# Reading a Nanobody Interface Around D102

D102 is the residue that gives this site its character: an acidic side chain on a strand, close to a greasy patch formed by L66, A67, L68 and I101. Two loops complete the surface, one running through A77, P78, Q79, K80 and T81, the other from V103 to P108. The target is a DUF4832 domain-containing protein from Pontiella desulfatans, and the chain shown may be one domain of it.

Target sequence: MDSGMFNRKTWTHARKARGIECVRKMGYEFHIPQAEYHEDAGRLTISFQIENRGVAPFYHAWPIELALLSNEQTEAAPQKTNETLLHILPGAPPKGIQLGIDVSACSPGSHKILLRVPNPLPGAAPVRFANRSQDQDLAGWITLGTVQIR

The binder was a nanobody, which meets its target mainly through three loops, CDR1, CDR2 and CDR3. Its residues are numbered straight along the chain, not by an antibody scheme.

Starting binder sequence: QVQLVESGGGSVQAGGSLRLSCAASGNTTVVNFMGWFRQGPGKEREGVASIKRRNGKTYYTDSVKGRFTISQDNAKNTIYLQMNSLKPEDTAMYFCAGAQFILGSALDPSNYNYWGRGTQVTVSS

Predicted starting complex, target first:
Amino acid sequence: MDSGMFNRKTWTHARKARGIECVRKMGYEFHIPQAEYHEDAGRLTISFQIENRGVAPFYHAWPIELALLSNEQTEAAPQKTNETLLHILPGAPPKGIQLGIDVSACSPGSHKILLRVPNPLPGAAPVRFANRSQDQDLAGWITLGTVQIR
Amino acid sequence: QVQLVESGGGSVQAGGSLRLSCAASGNTTVVNFMGWFRQGPGKEREGVASIKRRNGKTYYTDSVKGRFTISQDNAKNTIYLQMNSLKPEDTAMYFCAGAQFILGSALDPSNYNYWGRGTQVTVSS
Repeated sequence: MDSGMFNRKTWTHARKARGIECVRKMGYEFHIPQAEYHEDAGRLTISFQIENRGVAPFYHAWPIELALLSNEQTEAAPQKTNETLLHILPGAPPKGIQLGIDVSACSPGSHKILLRVPNPLPGAAPVRFANRSQDQDLAGWITLGTVQIR
Repeated sequence: QVQLVESGGGSVQAGGSLRLSCAASGNTTVVNFMGWFRQGPGKEREGVASIKRRNGKTYYTDSVKGRFTISQDNAKNTIYLQMNSLKPEDTAMYFCAGAQFILGSALDPSNYNYWGRGTQVTVSS
């Protein structure tokens, strides 16, 4: 690690070179490495972690939204959680989130568990996650998994 | 894809009764909670009564307990609100709403995705 001078060549070491190179990458990159979910007696518990693999935090308190998508649905009916992407810092430990929802009135069968963070600006796309499942089952949503509701 | 249509609103003198109906159509298999919400002049929309359609469990705001009864006819995909002992304070636009699942209170309008256009209830003294 070069010791710190601004000029790439004059300060002798990586600190100064790193300062110049970091200008090239600005932004956040959210990823959910795994999710666990379990339905029992009409209660669905969903647990997941969110990490930021980027170089900057997210500065907006936009709510994370959850949806369940059955085979009969072509659109999601989102529910706002009390969770946001605030304080998920690059390189920090992932943020753990646990949600419990009443699904006892839902039709039995296969449901996709969907997550998004909508942009409140009209017409703007939701925050995109780095997950492979981004847009898998519905545009603008990541899929956490498939649960069988009793 | 889900349509909710209210009916039964109108004007009544204090102490009177009205019965509201809300028929759901379209993909009703995703409408698992239904309820009645109201918005009075200059007020925010508030929950009145709701019902979990699969087992009939009901929820009421305190100001209507003992006076209002929510019920359902699942064969017709319809819920009802029997409103007795009406007061001028009950004057509001009444909305039917539906949701697939509930993350919070069954009386919080922010938990509902499907909405009717509303029916006016006016209670004169």

In the starting model, K52 in CDR2 formed a salt bridge with D102, and R54 reached A105, C106 and P108. CDR3 covered the greasy patch, with F101 at its center. Structures and binding effects alike were computed, never measured. Each variant below carried one swap in the running best, which gave way only to a variant predicted to be better.

## 1. N111R

N111 sat late in CDR3, where its backbone hydrogen-bonded to the target's Q79. The swap put a long, positively charged side chain in place of a short polar one.

Tagged N111R, the binder was predicted to bind the target about as before, so the running best stayed the starting design. R111 kept the backbone bond to Q79, and its side chain added a hydrogen bond to the backbone of K80. The binder's Y114 also came to rest on A77. The original contact probably survived because it belonged to the backbone, which the swap left in place.

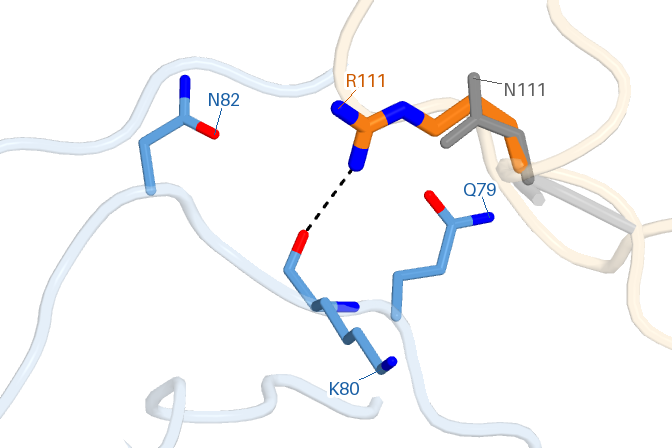
Close-up of N111R, with the old side chain in gray, the new one in orange and target residues Q79, K80 and N82 in blue. Each close-up shows one of several predicted models, with close polar atoms joined by dashes; the description keeps to bonds found in a majority of the models.

## 2. L103A

L103, in the middle of CDR3, laid its side chain against Q79, T81 and I101 of the target. Alanine is also nonpolar, but much smaller.

Change: L103A. Predicted effect on the binder's hold on the target: looser. The running best stood. The model gave A103 no dependable placement, so its new contacts cannot be read. A likely reason is the loss of nonpolar surface that leucine had offered to I101 and its neighbors.

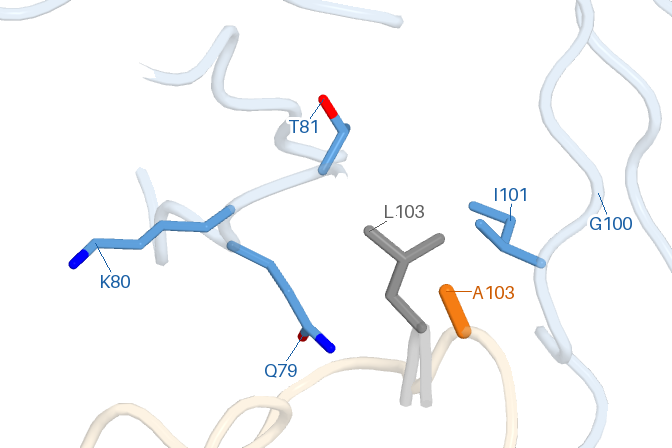
Close-up of L103A with target residues Q79, K80, T81, G100 and I101.

## 3. Q100K

Q100, near the start of CDR3, used its side chain to hydrogen-bond with both the backbone of L68 and Q73. Lysine is of similar length but carries a positive charge in place of glutamine's neutral amide.

Variant Q100K behaved, in the predictions, as a severely compromised binder, and the running best was kept. K100 could not be placed with confidence. The loss of the amide, a group that can both give and accept hydrogen bonds, may explain the drop.

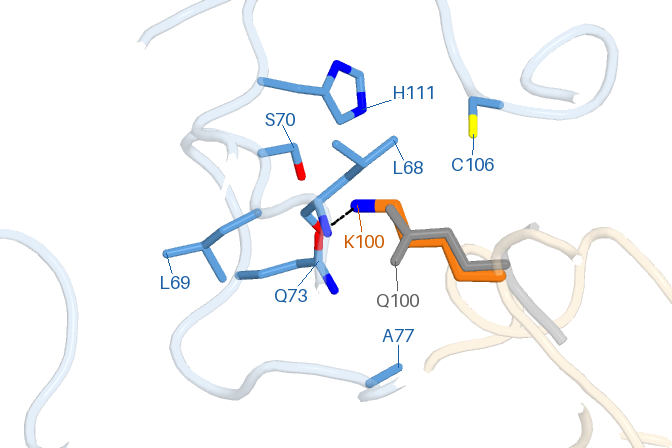
Close-up of Q100K with target residues L68, L69, S70, Q73, A77, C106 and H111.

## 4. F101Y

F101, in CDR3, covered L66, A67, L68, Q79 and I101, while its backbone hydrogen-bonded to Q79. Tyrosine keeps the aromatic ring and adds a hydroxyl.

F101Y against the target: no real effect predicted. The running best did not change. Y101 kept its backbone bond to Q79 and most of the greasy contacts, gave up L66, and touched A77 and C106. Its side chain also hydrogen-bonded to the backbones of L68 and A77. Elsewhere, V30 lost Q73, and Q100 lost its bond to the backbone of L68. Retaining the aromatic ring probably preserved most of what phenylalanine had supplied.

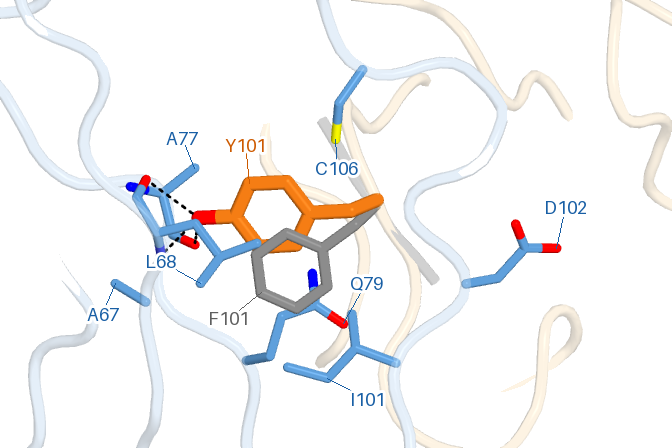
Close-up of F101Y with target residues A67, L68, A77, Q79, I101, D102 and C106.

## 5. F101V

The same position was tried again, with F101 still spread over L66, A67, L68, Q79 and I101. Valine is nonpolar too, but smaller and without a ring.

F101V was predicted to be detrimental to binding relative to the running best, which therefore stayed. No reliable position emerged for V101. Since tyrosine had been tolerated here, the likely shortfall is the broad aromatic surface, which valine cannot replace.

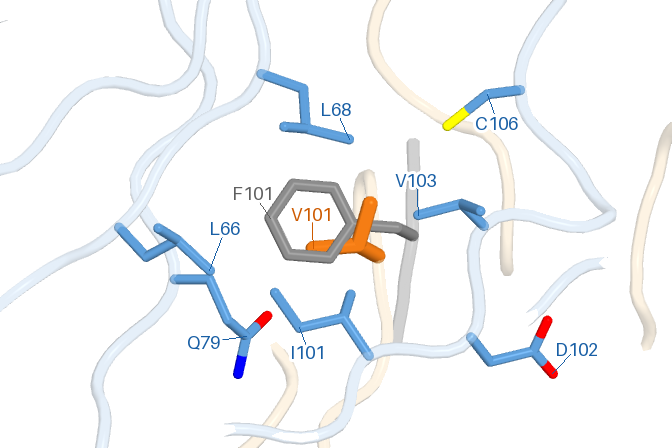
Close-up of F101V with target residues L66, L68, Q79, I101, D102, V103 and C106.

## 6. Q100I

Q100 again held the backbone of L68 and the side chain of Q73 through hydrogen bonds. Isoleucine is nonpolar and branched, and its side chain cannot hydrogen-bond.

Mutant: Q100I; predicted classification: strongly affinity-reducing. The running best remained in place. The model did not settle on a position for I100. As with lysine, the missing amide is the probable cause, which suggests that charge alone was not the difficulty at this position.

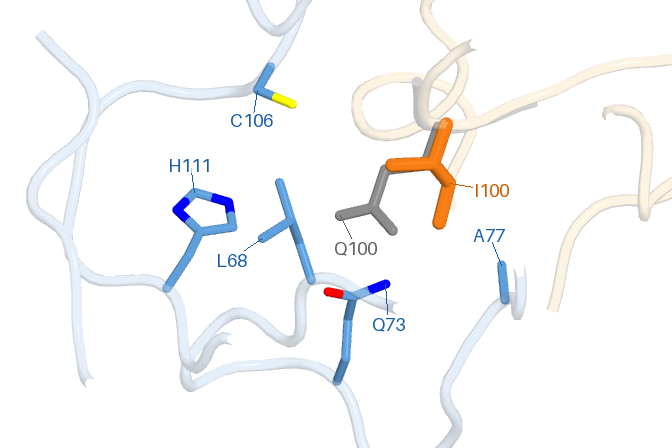
Close-up of Q100I with target residues L68, Q73, A77, C106 and H111.

## 7. A99E

A99 opened the CDR3 stretch facing the target and only grazed Q79. Glutamate is larger and negatively charged.

Tagged A99E, the binder was predicted to bind the target far less readily, and the running best held. E99 had no trustworthy placement. A small residue had probably suited this spot, though a single variant cannot separate the effect of added bulk from that of added charge.

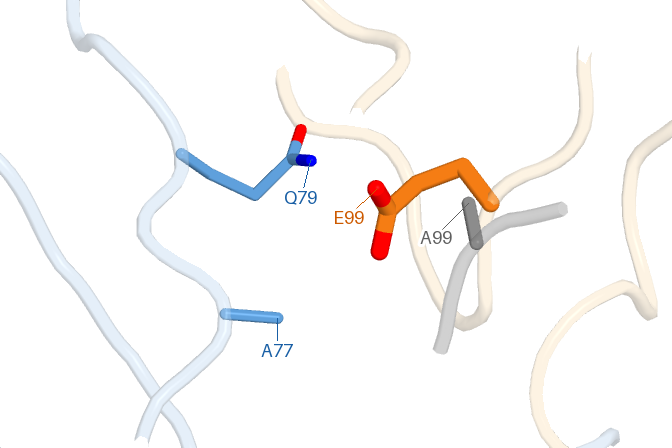
Close-up of A99E with target residues A77 and Q79.

## 8. Y114M

Y114, at the far end of CDR3, made only marginal contact with A77. Methionine replaces its aromatic ring with a flexible, nonpolar chain.

Change: Y114M. Predicted effect on the binder's hold on the target: tighter. This variant became the running best. M114 still only brushed A77, while the neighboring N113 shifted its packing from A77 to Q79. These small differences do not account for the gain.

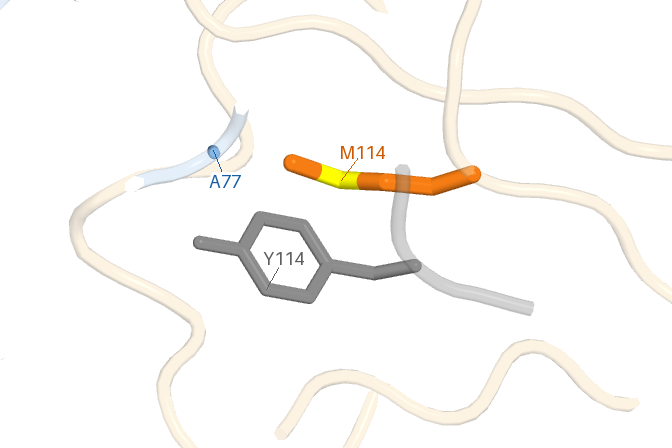
Close-up of Y114M with target residue A77.

## 9. Q100M

In the new running best, Q100 hydrogen-bonded to the backbone of L68 and to Q73, and also lay against L68. Methionine is about as long as glutamine, but nonpolar.

Variant Q100M behaved, by prediction, as a badly compromised binder, so Y114M remained the running best. M100 was left without a dependable pose. Similar length was evidently not enough in the model; the absent amide is again the likeliest reason, as it was for lysine and isoleucine.

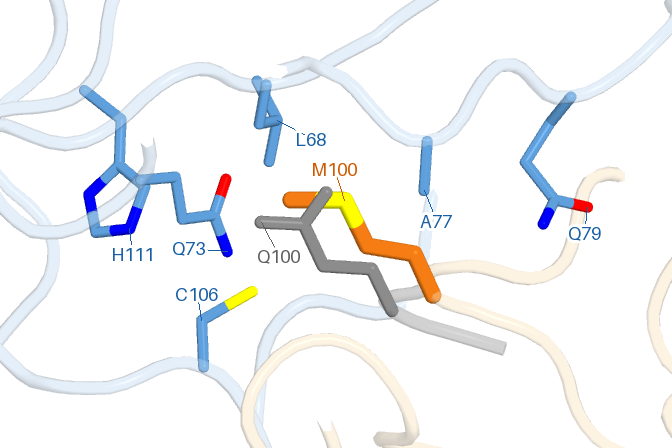
Close-up of Q100M with target residues L68, Q73, A77, Q79, C106 and H111.

## 10. F33Y

F33, in CDR1, rested against D102 and A105. Tyrosine keeps the ring and adds a polar hydroxyl.

F33Y against the target: no appreciable effect predicted. The running best was unchanged. Y33 still rested on D102 and A105, and its side chain gained hydrogen bonds to D102 and to the backbones of D102, S104 and A105. Those bonds brought no predicted benefit, perhaps because polar groups must give up water to form them.

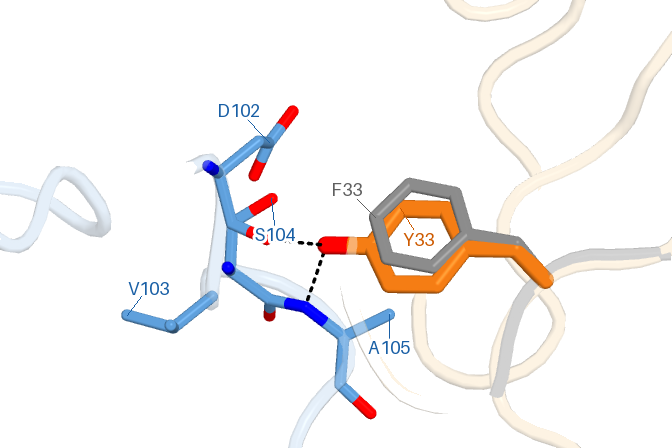
Close-up of F33Y with target residues D102, V103, S104 and A105.

## 11. I102L

I102 sat between F101 and L103 in CDR3, joined to D102 by a hydrogen bond between the two backbones. Leucine has the same size and greasiness, but branches at a different point.

I102L was predicted to be beneficial for binding relative to the running best, and it was carried forward. L102 kept the same backbone-to-backbone bond with D102, and no other contact changed. The contacts therefore leave the gain unexplained; a subtle difference in side-chain shape is one possibility.

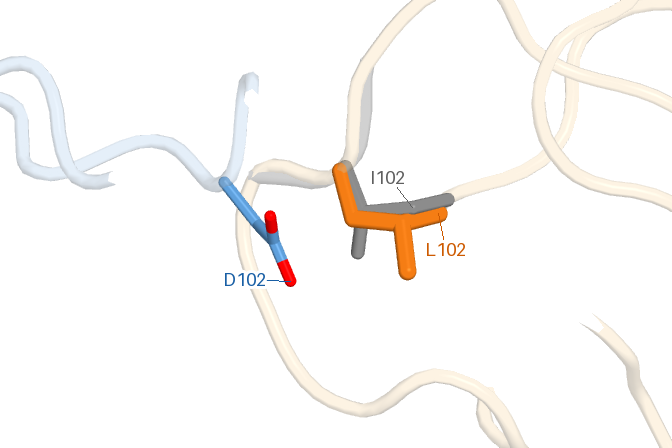
Close-up of I102L with target residue D102.

## 12. F101D

F101 still covered L66, A67, L68, Q79 and I101, with its backbone bonded to Q79. Aspartate is small, polar and negatively charged.

Mutant: F101D; predicted classification: strongly affinity-reducing. The running best stayed put. D101 had no dependable pose. Placing a charge against a greasy patch, with the aromatic surface gone, is the likely fault.

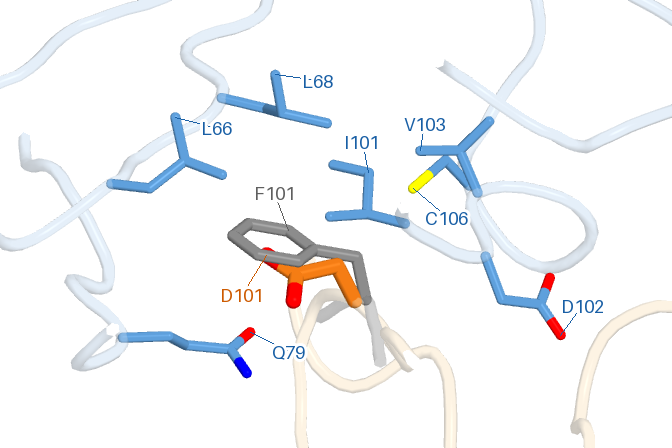
Close-up of F101D, laid onto the earlier design's pose, with target residues L66, L68, Q79, I101, D102, V103 and C106.

## 13. N113T

N113, late in CDR3, used its side chain to hydrogen-bond with the backbone of P78 and also packed against Q79. Threonine is polar too, but has a hydroxyl instead of an amide.

Tagged N113T, the binder was predicted to bind the target less readily, and the running best was retained. T113 kept Q79 but lost the bond to P78. Q100 also lost a backbone bond to Q79, and L103 its contact with T81. The missing amide may have cost the P78 bond, but the losses cannot be weighed separately.

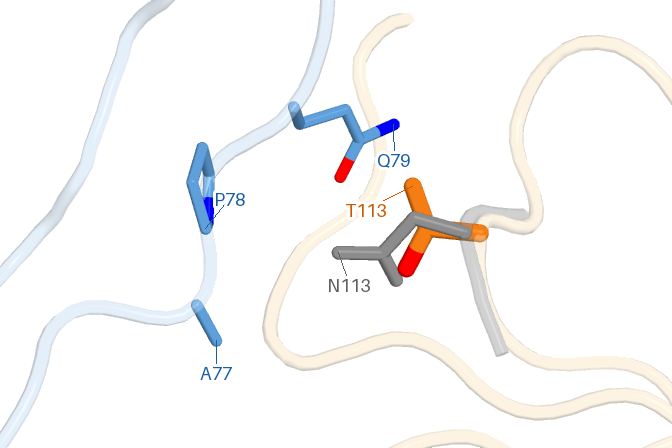
Close-up of N113T with target residues A77, P78 and Q79.

## 14. Y59H

Y59 lay in the CDR2 region without any steady contact with the target. Histidine is smaller and more polar, though still aromatic.

Change: Y59H. Predicted effect on the binder's hold on the target: tighter. The variant became the running best. H59 made no steady contact either, but the side chain of R54 gained a hydrogen bond to the backbone of R150. Any benefit was therefore probably indirect, and its route is uncertain.

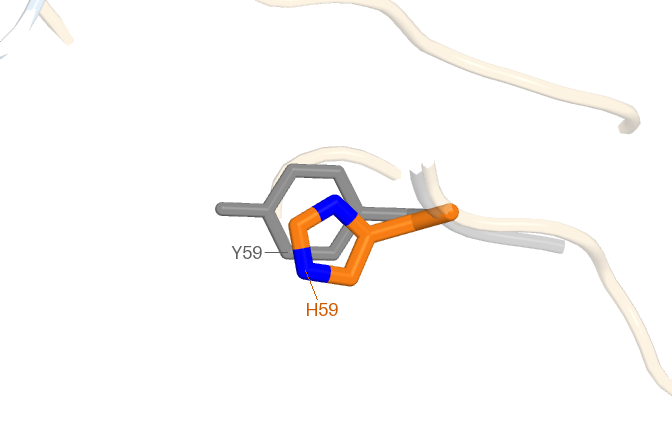
Close-up of Y59H, where no target residue is close enough to be drawn.

## 15. F33V

F33 again rested on D102 and A105. Valine removes the ring and leaves a small nonpolar side chain.

Variant F33V behaved, as modelled, like a binder equivalent to the running best, which was kept. V33 made only slight contact with A105. R54 gave up its bond to R150 but settled against C106 and S107; L103 gained Q79, and Q100 lost Q73. These gains elsewhere may have offset the smaller side chain.

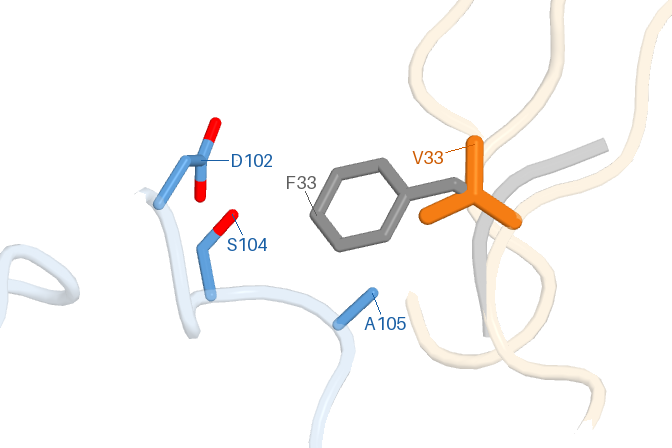
Close-up of F33V with target residues D102, S104 and A105.

## The design that emerged

The overall best was the starting nanobody with Y59H + I102L + Y114M, predicted to bind far better than the start.

Final binder sequence: QVQLVESGGGSVQAGGSLRLSCAASGNTTVVNFMGWFRQGPGKEREGVASIKRRNGKTHYTDSVKGRFTISQDNAKNTIYLQMNSLKPEDTAMYFCAGAQFLLGSALDPSNYNMWGRGTQVTVSS

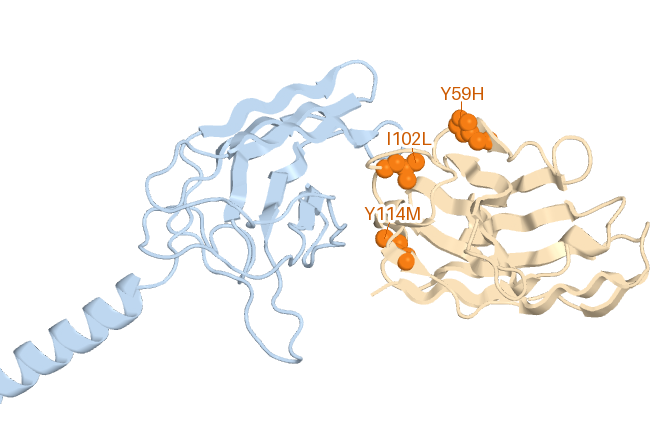
The whole final complex, with the target in pale blue, the binder in pale orange and the side chains that differ from the start as orange spheres.

## What this target wants from a binder

The predictions favor a CDR3 that meets the greasy patch and the Q79 loop together. Position 101 carries much of that work and wants a large aromatic side chain: phenylalanine and tyrosine ranked alike, valine fell behind, and aspartate fell much further. Position 103 favors leucine over alanine, in keeping with a need for nonpolar bulk.

Position 100 wants glutamine. Lysine, isoleucine and methionine were all predicted to be far worse, so neither length, greasiness nor charge made up for the amide. Position 113 favors asparagine over threonine, and position 99 is best kept small, with glutamate avoided.

Other positions are more forgiving. Position 111 accepted arginine, and position 33 accepted tyrosine or valine, so extra contacts there need not bring a predicted gain. K52, paired with D102, and R54, which reaches the V103 to P108 loop, look well suited to their surroundings, but neither was varied.

Finally, histidine at 59, leucine at 102 and methionine at 114 were each favored when introduced, though their direct contacts barely changed. They are worth keeping as predictions, without a firm mechanism attached.